Engineer: The target is a four helix bundle protein from Flavobacteriaceae, and the binder is a nanobody, each numbered sequentially along its chain.
Target sequence: MTIQRFEDLKVWQKSQDLAVLIYKQFRDSKDFGFREQITRASVSISNNIAEGFERSSNADFKRFLYFSLASNSELRSMFYLAQSL
Starting binder sequence: QVQLVESGGGLVQAGGSLRLSCAASRSTFSILSMGWYRQAPGKQRELVADIFDDGIIFYADSVKGRFTIARDNAKNTAYLQMNSLKPEDTAVYYCNARRRYDYNDELWGQGTQVTVSS

Co-folded model of the target and the binder:
Amino acid sequence: MTIQRFEDLKVWQKSQDLAVLIYKQFRDSKDFGFREQITRASVSISNNIAEGFERSSNADFKRFLYFSLASNSELRSMFYLAQSL
Amino acid sequence: QVQLVESGGGLVQAGGSLRLSCAASRSTFSILSMGWYRQAPGKQRELVADIFDDGIIFYADSVKGRFTIARDNAKNTAYLQMNSLKPEDTAVYYCNARRRYDYNDELWGQGTQVTVSS
């Protein structure tokens, strides 16, 4: 399969599915500050993948993938906190 | 309001060196990454170097071995040592930074002219 668009990337598709789950999980939350932060983190994962794919150099693409990994780690930390509360 | 304060740059002969610096002022959040992009007239802006708060570094292939990026996390300041400069390095260099927990927002400096004469 030839990858011509970021929408064809499996990692992007799975990160979008994750963002949908996070939005659904927190849709009715009254903690508006936490909800805003965790949903932003979830969207940042896929947005950084998409932006990196469109960059003109491999170094810049890898840099954006590293941003995406950082956002993923932060999302996991926030989600574990929410489960413990 | 967080601002990036840039210094360094100027005119230098080919083979020379310059050092750029960029300080993030008044940040209420930690700075995840700091680095530089550059843009020559009529060309696309391109990544030069970026350094993360954990020490991970990215360089453009065109500058590897000639440029060195470092940061002082206590001062929220990044430094770009540019050695063995070539006329092709002539561009406006823009400091760029991202804050942790402020996703997809980038901070940009006003730019610093670097001119390398042959």
The structures here are computed, and whether each change helps or hurts binding is likewise a computer prediction that no experiment has confirmed.

Trial 1 is S33L, D50Y, Y101H and Y103Q. In the starting design, Ser33 in CDR1 packs against the target's Phe67, and Asp50 in CDR2 packs on Arg63 and forms a salt bridge with it. In CDR3, Tyr101 packs on Glu74, while Tyr103 covers Arg40, Ala41, Ser44 and Ser71 and hydrogen-bonds to Glu74. Which direction does binding move?

Analyst: Downward, by prediction, and a long way. The starting design stays the incumbent. The model can't place the variant with confidence, so there are no new contacts to read. One likely factor is that Tyr50 has no negative charge to offer Arg63, though four changes came together.

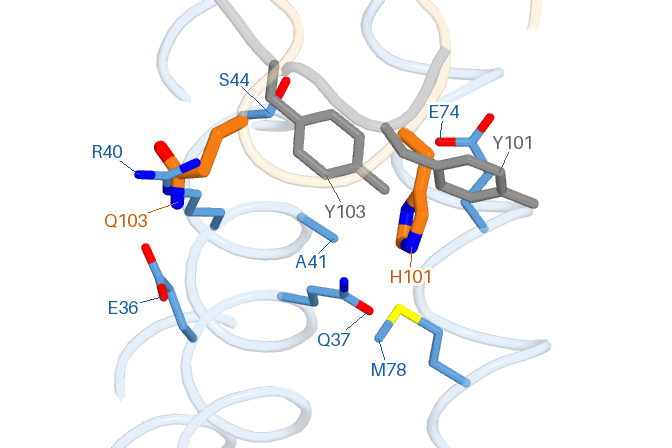
Close-up of Y101H and Y103Q laid onto the earlier design's pose, old side chains gray, new ones orange and target residues blue, including Arg40, Ser44 and Glu74. In every panel, a dashed line is a polar contact in that particular model; the text counts only contacts that most of the models share.

Engineer: Trial 2 is N96D and D102S, both in CDR3. Asn96 hydrogen-bonds to the target's Arg63; Asp102 has no lasting contact. Should this variant be considered a downgrade from the incumbent?

Analyst: No, a predicted upgrade, and it becomes the incumbent. Asp96 now forms a salt bridge with Arg63, and the backbone of Ser102 hydrogen-bonds to Arg40. Elsewhere, Leu32 gains packing on Ala70, and Glu106 no longer sits near the like-charged Glu51. An acid facing Arg63 probably helps, but the two changes aren't separated.

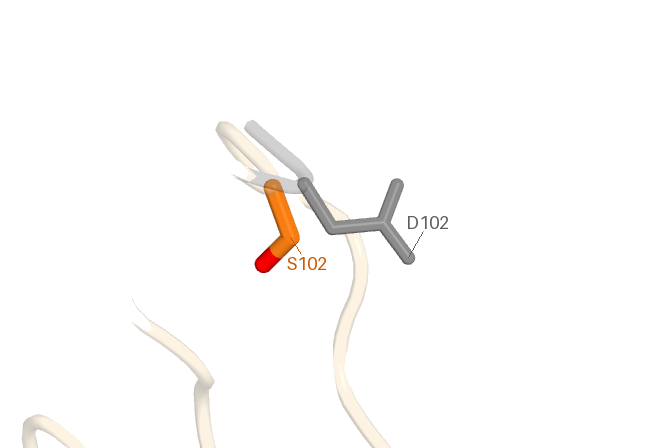
Close-up of D102S, with no target residue close enough to be drawn.

Engineer: Trial 3 is F52Y and D54E, both in CDR2. Phe52 packs on the target's Arg63, Tyr66 and Phe67; Asp54 packs on Tyr66 and hydrogen-bonds to it. Imagine a binder that differs from the incumbent only by these. How would its affinity compare?

Analyst: Much lower, as predicted, so the incumbent stays. Tyr52 hydrogen-bonds to the backbone of Arg63 and keeps Tyr66 and Phe67, but no longer packs on Arg63. Glu54 only grazes Tyr66. The weakened contact at 54 may contribute, as may the polar hydroxyl that Tyr52 brings to a largely aromatic spot.

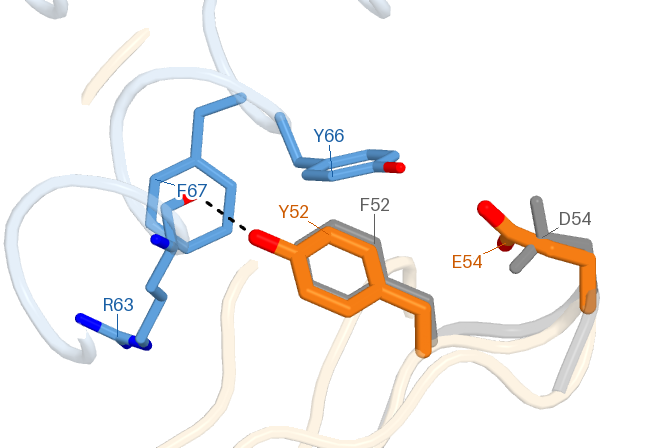
Close-up of F52Y and D54E, with target residues Arg63, Tyr66 and Phe67.

Engineer: Trial 4 is L32I, S33V, F52M and N104G. In CDR1, Leu32 packs on the target's Phe67 and Ala70, and Ser33 on Phe67. Phe52 packs on Arg63, Tyr66 and Phe67. In CDR3, Asn104 hydrogen-bonds to Ser44 and Asn48. Do these changes strengthen how the binder holds on?

Analyst: No, predicted binding gets much weaker, and the incumbent stays. The variant has no reliable modelled pose. Gly104 has no side chain to replace Asn104's hydrogen bonds, and Met52 lacks an aromatic ring. Either could matter; the trial can't say which does.

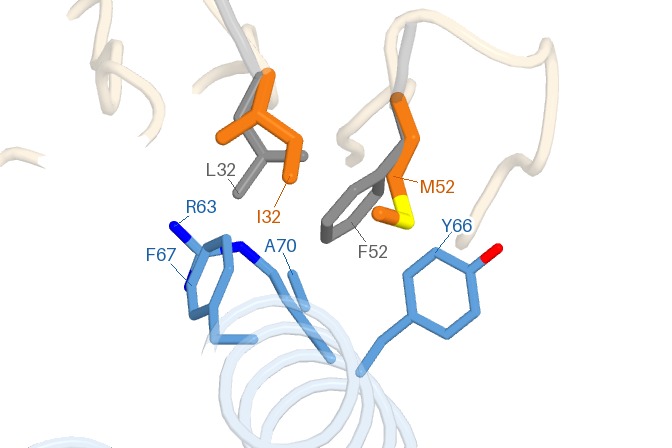
Close-up of L32I and F52M laid onto the earlier design's pose, with target residues Arg63, Tyr66, Phe67 and Ala70.

Engineer: Trial 5 is Y101H and S102M, in CDR3. Tyr101 packs on the target's Glu74, and its backbone hydrogen-bonds to Gln37 and Glu74. The backbone of Ser102 hydrogen-bonds to Arg40. Which way does binding move?

Analyst: Nowhere; the prediction is flat, and the incumbent stays. His101 still packs on Glu74 and hydrogen-bonds to it, while Met102 makes no lasting contact. A salt bridge between the binder's Asp105 and Arg40 also disappears. Keeping a polar partner for Glu74 may offset those losses.

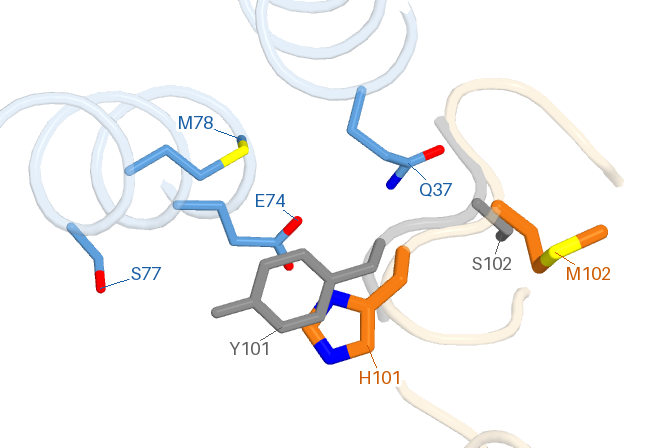
Close-up of Y101H and S102M, with target residues Gln37, Glu74, Ser77 and Met78.

Engineer: Trial 6 is D54H, F58L, Y101K and Y103M. In CDR2, Asp54 packs on the target's Tyr66 and hydrogen-bonds to it, and Phe58 packs on Lys62, Arg63 and Tyr66. In CDR3, Tyr101 holds Gln37 and Glu74 as before, and Tyr103 packs on Arg40, Ala41, Ser44, Ser71 and Glu74, with a hydrogen bond to Glu74. Is this a downgrade?

Analyst: No, it is a predicted upgrade and the new incumbent. Leu58 keeps all three of Phe58's contacts. Yet His54 and Met103 make no lasting contact, Lys101 only brushes Glu74, and a salt bridge from Arg100 to Glu74 is lost. The contacts don't explain the gain, and no single change can claim it.

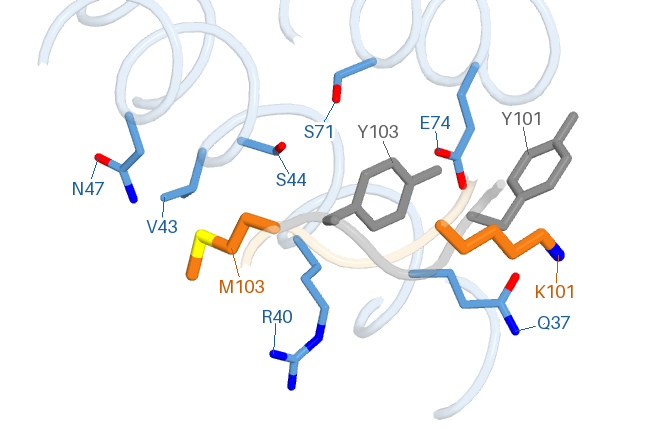
Close-up of Y101K and Y103M, with target residues including Gln37, Arg40, Ser44 and Glu74.

Engineer: Trial 7 is F52I, I56T, R98S and K101L. Phe52 now packs on the target's Tyr66 and Phe67, and Ile56, also in CDR2, on Tyr66. In CDR3, Arg98 packs on Phe67 and hydrogen-bonds to Asn48, and Lys101 grazes Glu74. How would the variant's affinity compare with the incumbent's?

Analyst: Far lower, according to the prediction; the incumbent stays. Ile52 keeps Tyr66 but loses Phe67. Thr56 holds its contact, and Leu101 still only grazes Glu74. Ser98 stays on Phe67 and gains a hydrogen bond to Arg63, but gives up Asn48. Swapping an aromatic ring for a smaller side chain at 52 is a plausible part of the cost.

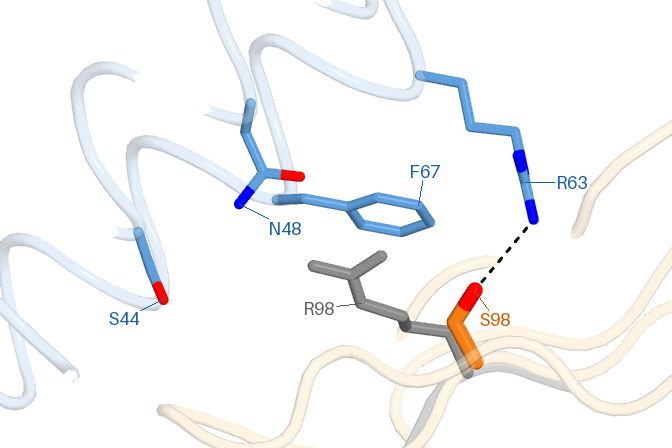
Close-up of R98S, with target residues Ser44, Asn48, Arg63 and Phe67.

Engineer: Trial 8 is D50N, F52Y, R98A and K101H. Asp50 packs on the target's Arg63 and forms a salt bridge with it. Phe52 packs on Tyr66 and Phe67, Arg98 holds Asn48 and Phe67, and Lys101 brushes Glu74. Does this strengthen the binder's hold?

Analyst: No, binding is predicted to weaken sharply, and the incumbent stays. Again the model offers no dependable pose. Asn50 is neutral, so it can't form a salt bridge with Arg63, and Ala98 can't hydrogen-bond to Asn48 through its side chain. Those are likely costs, not isolated ones.

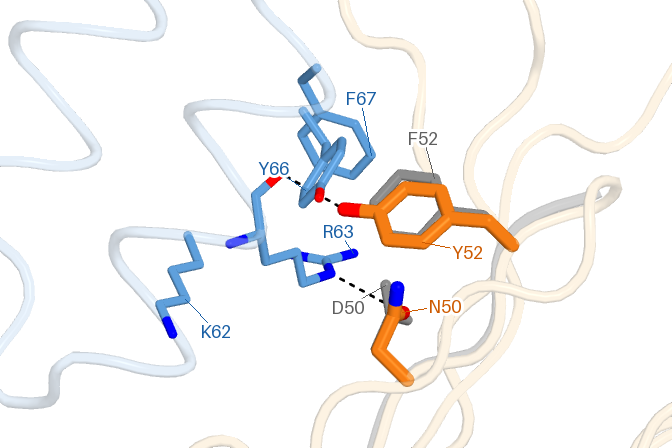
Close-up of D50N and F52Y, with target residues Lys62, Arg63, Tyr66 and Phe67.

Engineer: Trial 9 is R99P and E106W, in CDR3. Arg99 has no lasting contact; Glu106 now forms a salt bridge with the target's Arg63. Which direction does binding move?

Analyst: Upward, by prediction, and this variant becomes the incumbent. Trp106 packs on Phe64 and Phe67, while Pro99 still touches nothing steadily. Ser33 gains a hydrogen bond to Arg63, and Met103 packs on Gln37. A large aromatic side chain plausibly suits two phenylalanines, and Asp50 and Asp96 still pair with Arg63. What Pro99 adds is unclear.

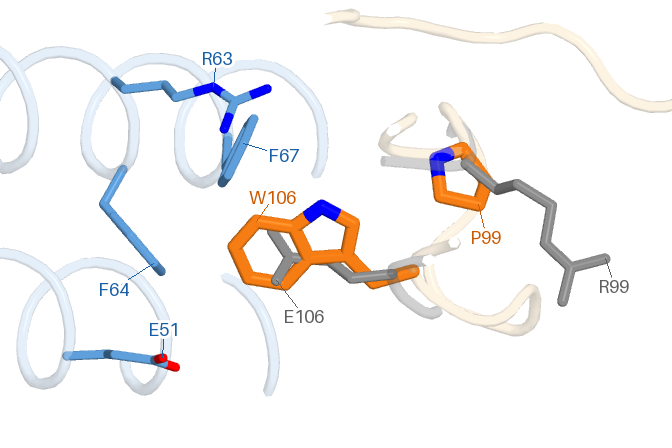
Close-up of R99P and E106W, with target residues Glu51, Arg63, Phe64 and Phe67.

Engineer: Trial 10 is L32I, G35L, L58F and S102H. Leu32 packs on the target's Phe67 and Ala70, Gly35 in CDR1 barely meets Arg63, and Leu58 packs on Lys62 and Arg63. Ser102 hydrogen-bonds to Glu74 through both backbone and side chain. Is the variant a downgrade?

Analyst: Yes, a large one by prediction, so the incumbent stays. No pose is trustworthy enough to show new contacts. Leucine is much bulkier than glycine, so crowding at 35 is one possible reason, but the other three changes could also contribute.

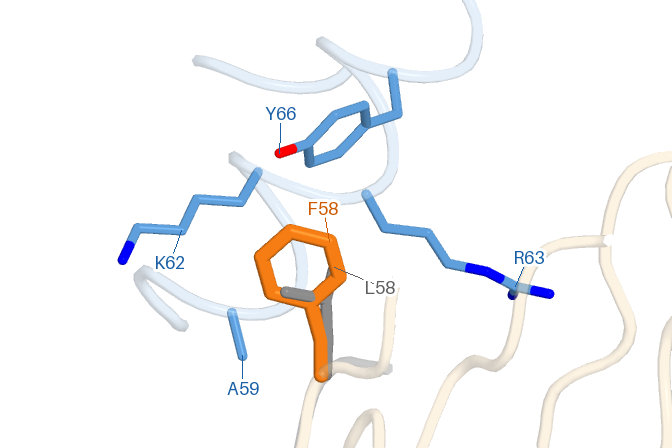
Close-up of L58F laid onto the earlier design's pose, with target residues Ala59, Lys62, Arg63 and Tyr66.

Engineer: Trial 11 is L32N and K101I. Leu32 packs on the target's Phe67 and Ala70; Lys101 just reaches Glu74. How would this binder's affinity compare?

Analyst: Lower than the incumbent's, the model predicts, so the incumbent stays. Asn32 hardly meets Phe67 or Ala70, whereas Ile101 now packs on both. That new packing doesn't appear to make up for the loss, perhaps because polar Asn32 is a poor match for a greasy patch.

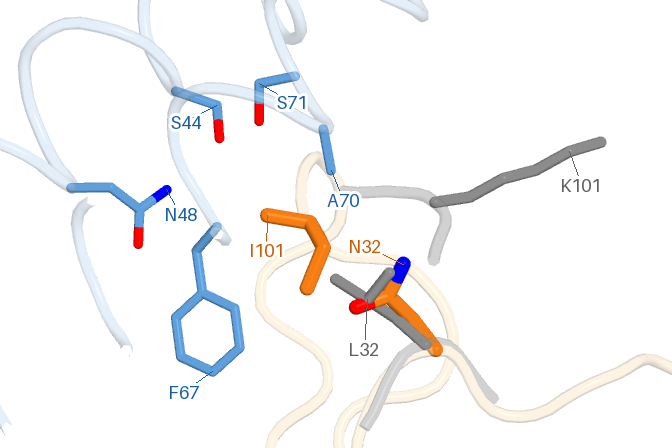
Close-up of L32N and K101I, with the old binder laid onto the new pose and target residues including Asn48, Phe67 and Ala70.

Engineer: Trial 12 is L32V, D50E, L58G and R98K. Leu32 packs on the target's Phe67 and Ala70, Asp50 pairs with Arg63, Leu58 packs on Lys62 and Arg63, and Arg98 holds Asn48 and Phe67. Does this strengthen binding?

Analyst: No, predicted binding gets weaker, and the incumbent stays. Glu50 keeps both the salt bridge and the packing. Val32 and Gly58 make no lasting contact, and Lys98 keeps Phe67 but not Asn48. Ser102 gains hydrogen bonds to Ser44 and Ser71. Lost side-chain bulk at 32 and 58 probably outweighs that gain.

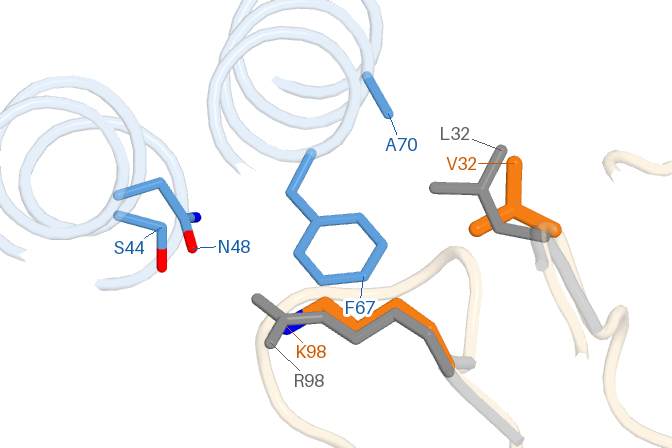
Close-up of L32V and R98K, with target residues Ser44, Asn48, Phe67 and Ala70.

Engineer: Trial 13 is D96K and S102R. Asp96 forms a salt bridge with the target's Arg63, and Ser102 hydrogen-bonds to Glu74. Which way does binding go?

Analyst: Downward, and steeply, in the prediction; the incumbent stays. The model settles on no convincing pose. Lys96 would put a positive charge where an acid had paired with Arg63, so repulsion is a likely contributor. The effect of Arg102 can't be separated.

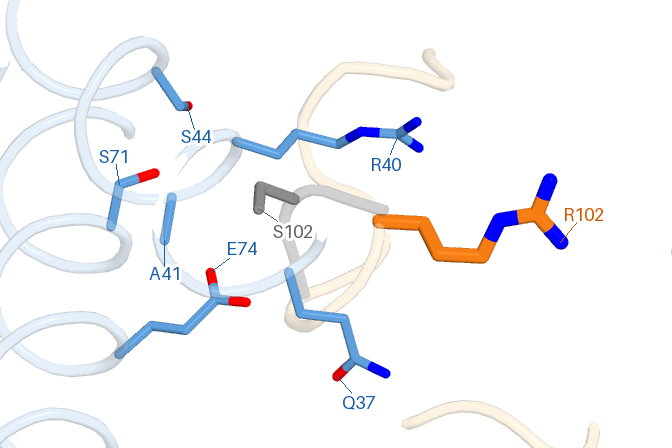
Close-up of S102R laid onto the earlier design's pose, with target residues including Gln37, Arg40, Ser44 and Glu74.

Engineer: Trial 14 is I56K and M103Y. Ile56 packs on the target's Tyr66, and Met103 on Gln37. Should we count this as a downgrade?

Analyst: No, essentially a lateral move by prediction, and the incumbent stays. Lys56 still packs on Tyr66 and Tyr103 on Gln37, while Lys101 gains packing on Glu74. The preserved contacts fit the flat result.

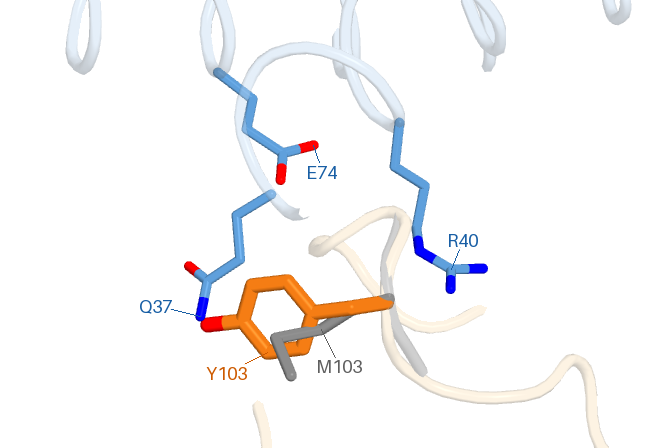
Close-up of M103Y, with target residues Gln37, Arg40 and Glu74.

Engineer: Trial 15 is Y59Q and S102N. The binder's Tyr59, in CDR2, only skims the target's Ala59, and Ser102 hydrogen-bonds to Glu74. How would the affinity compare?

Analyst: Lower than the incumbent's, as predicted, and the incumbent stays. Gln59 still skims Ala59. Asn102 loses Glu74 and just grazes Arg40, and Trp106 no longer packs on Phe67. New packing by Ser33 on Phe67 and Leu58 on Tyr66 doesn't seem to compensate. The lost hydrogen bonding to Glu74 is a reasonable suspect.

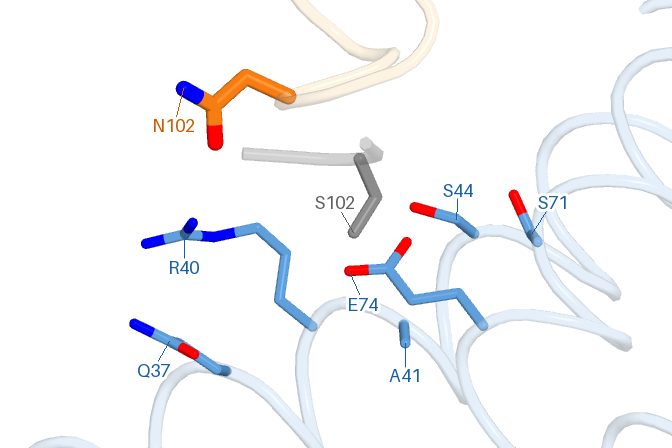
Close-up of S102N, with target residues including Gln37, Arg40, Ser44 and Glu74.

Engineer: Trial 16 is L58I, D96E, R98G and S102G. Leu58 packs on the target's Lys62 and Arg63, Asp96 pairs with Arg63, Arg98 holds Asn48 and Phe67, and Ser102 hydrogen-bonds to Glu74. Do these changes improve the hold?

Analyst: No, binding is predicted to be far weaker, and the incumbent stays. Ile58 keeps its contacts and adds Ala59, and Glu96 keeps the salt bridge. But Gly98 barely meets Phe67, and Gly102 has no lasting contact. Losing two polar side chains is the likelier problem.

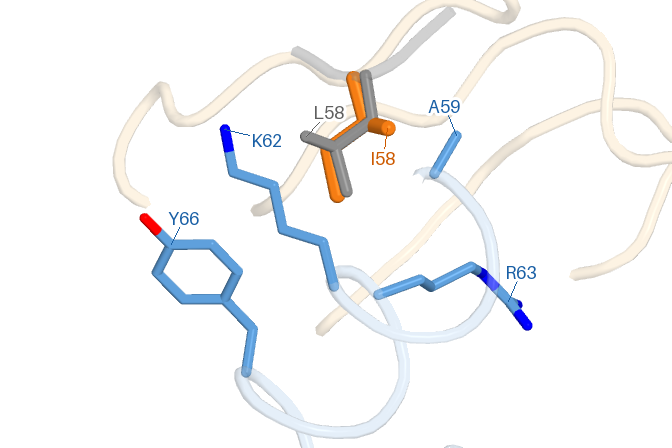
Close-up of L58I, with target residues Ala59, Lys62, Arg63 and Tyr66.

Engineer: Which design finishes as the best?

Analyst: The one from trial 9, which carries N96D, D102S, D54H, F58L, Y101K, Y103M, R99P and E106W. It is predicted to bind far better than the start.
Final binder sequence: QVQLVESGGGLVQAGGSLRLSCAASRSTFSILSMGWYRQAPGKQRELVADIFDHGIILYADSVKGRFTIARDNAKNTAYLQMNSLKPEDTAVYYCDARPRKSMNDWLWGQGTQVTVSS

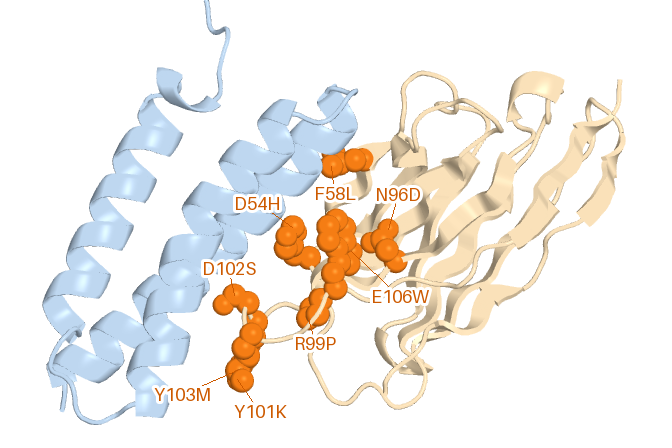
The whole final complex, target pale blue and binder pale orange, with the side chains that differ from the start as orange spheres.

Engineer: What does this target want from a binder?

Analyst: No position was changed alone, so these are leanings in the predictions, not proven rules.

First, they favor acids at 50 and 96, facing Arg63. Glutamate keeps the salt bridge at either position, though only in variants that lose overall. Avoid neutral residues at 50 and a positive charge at 96.

Second, they favor greasy side chains over Phe67 and its neighbors: Leu32, Phe52 and Trp106. Every replacement tried at 32 or 52 sits in a losing variant, including the close relatives isoleucine and tyrosine. At 58, leucine serves well, while glycine drops the contact.

Third, they favor keeping Arg98, which reaches both Asn48 and Phe67, and, in the final design, Ser102, which hydrogen-bonds to Glu74. All substitutes for either in that design fall in losing variants.

Positions 56 and 103 look more forgiving: lysine and tyrosine there, tried together, leave the prediction flat. Above all, avoid trimming contact residues to glycine or putting polar groups against the greasy patch.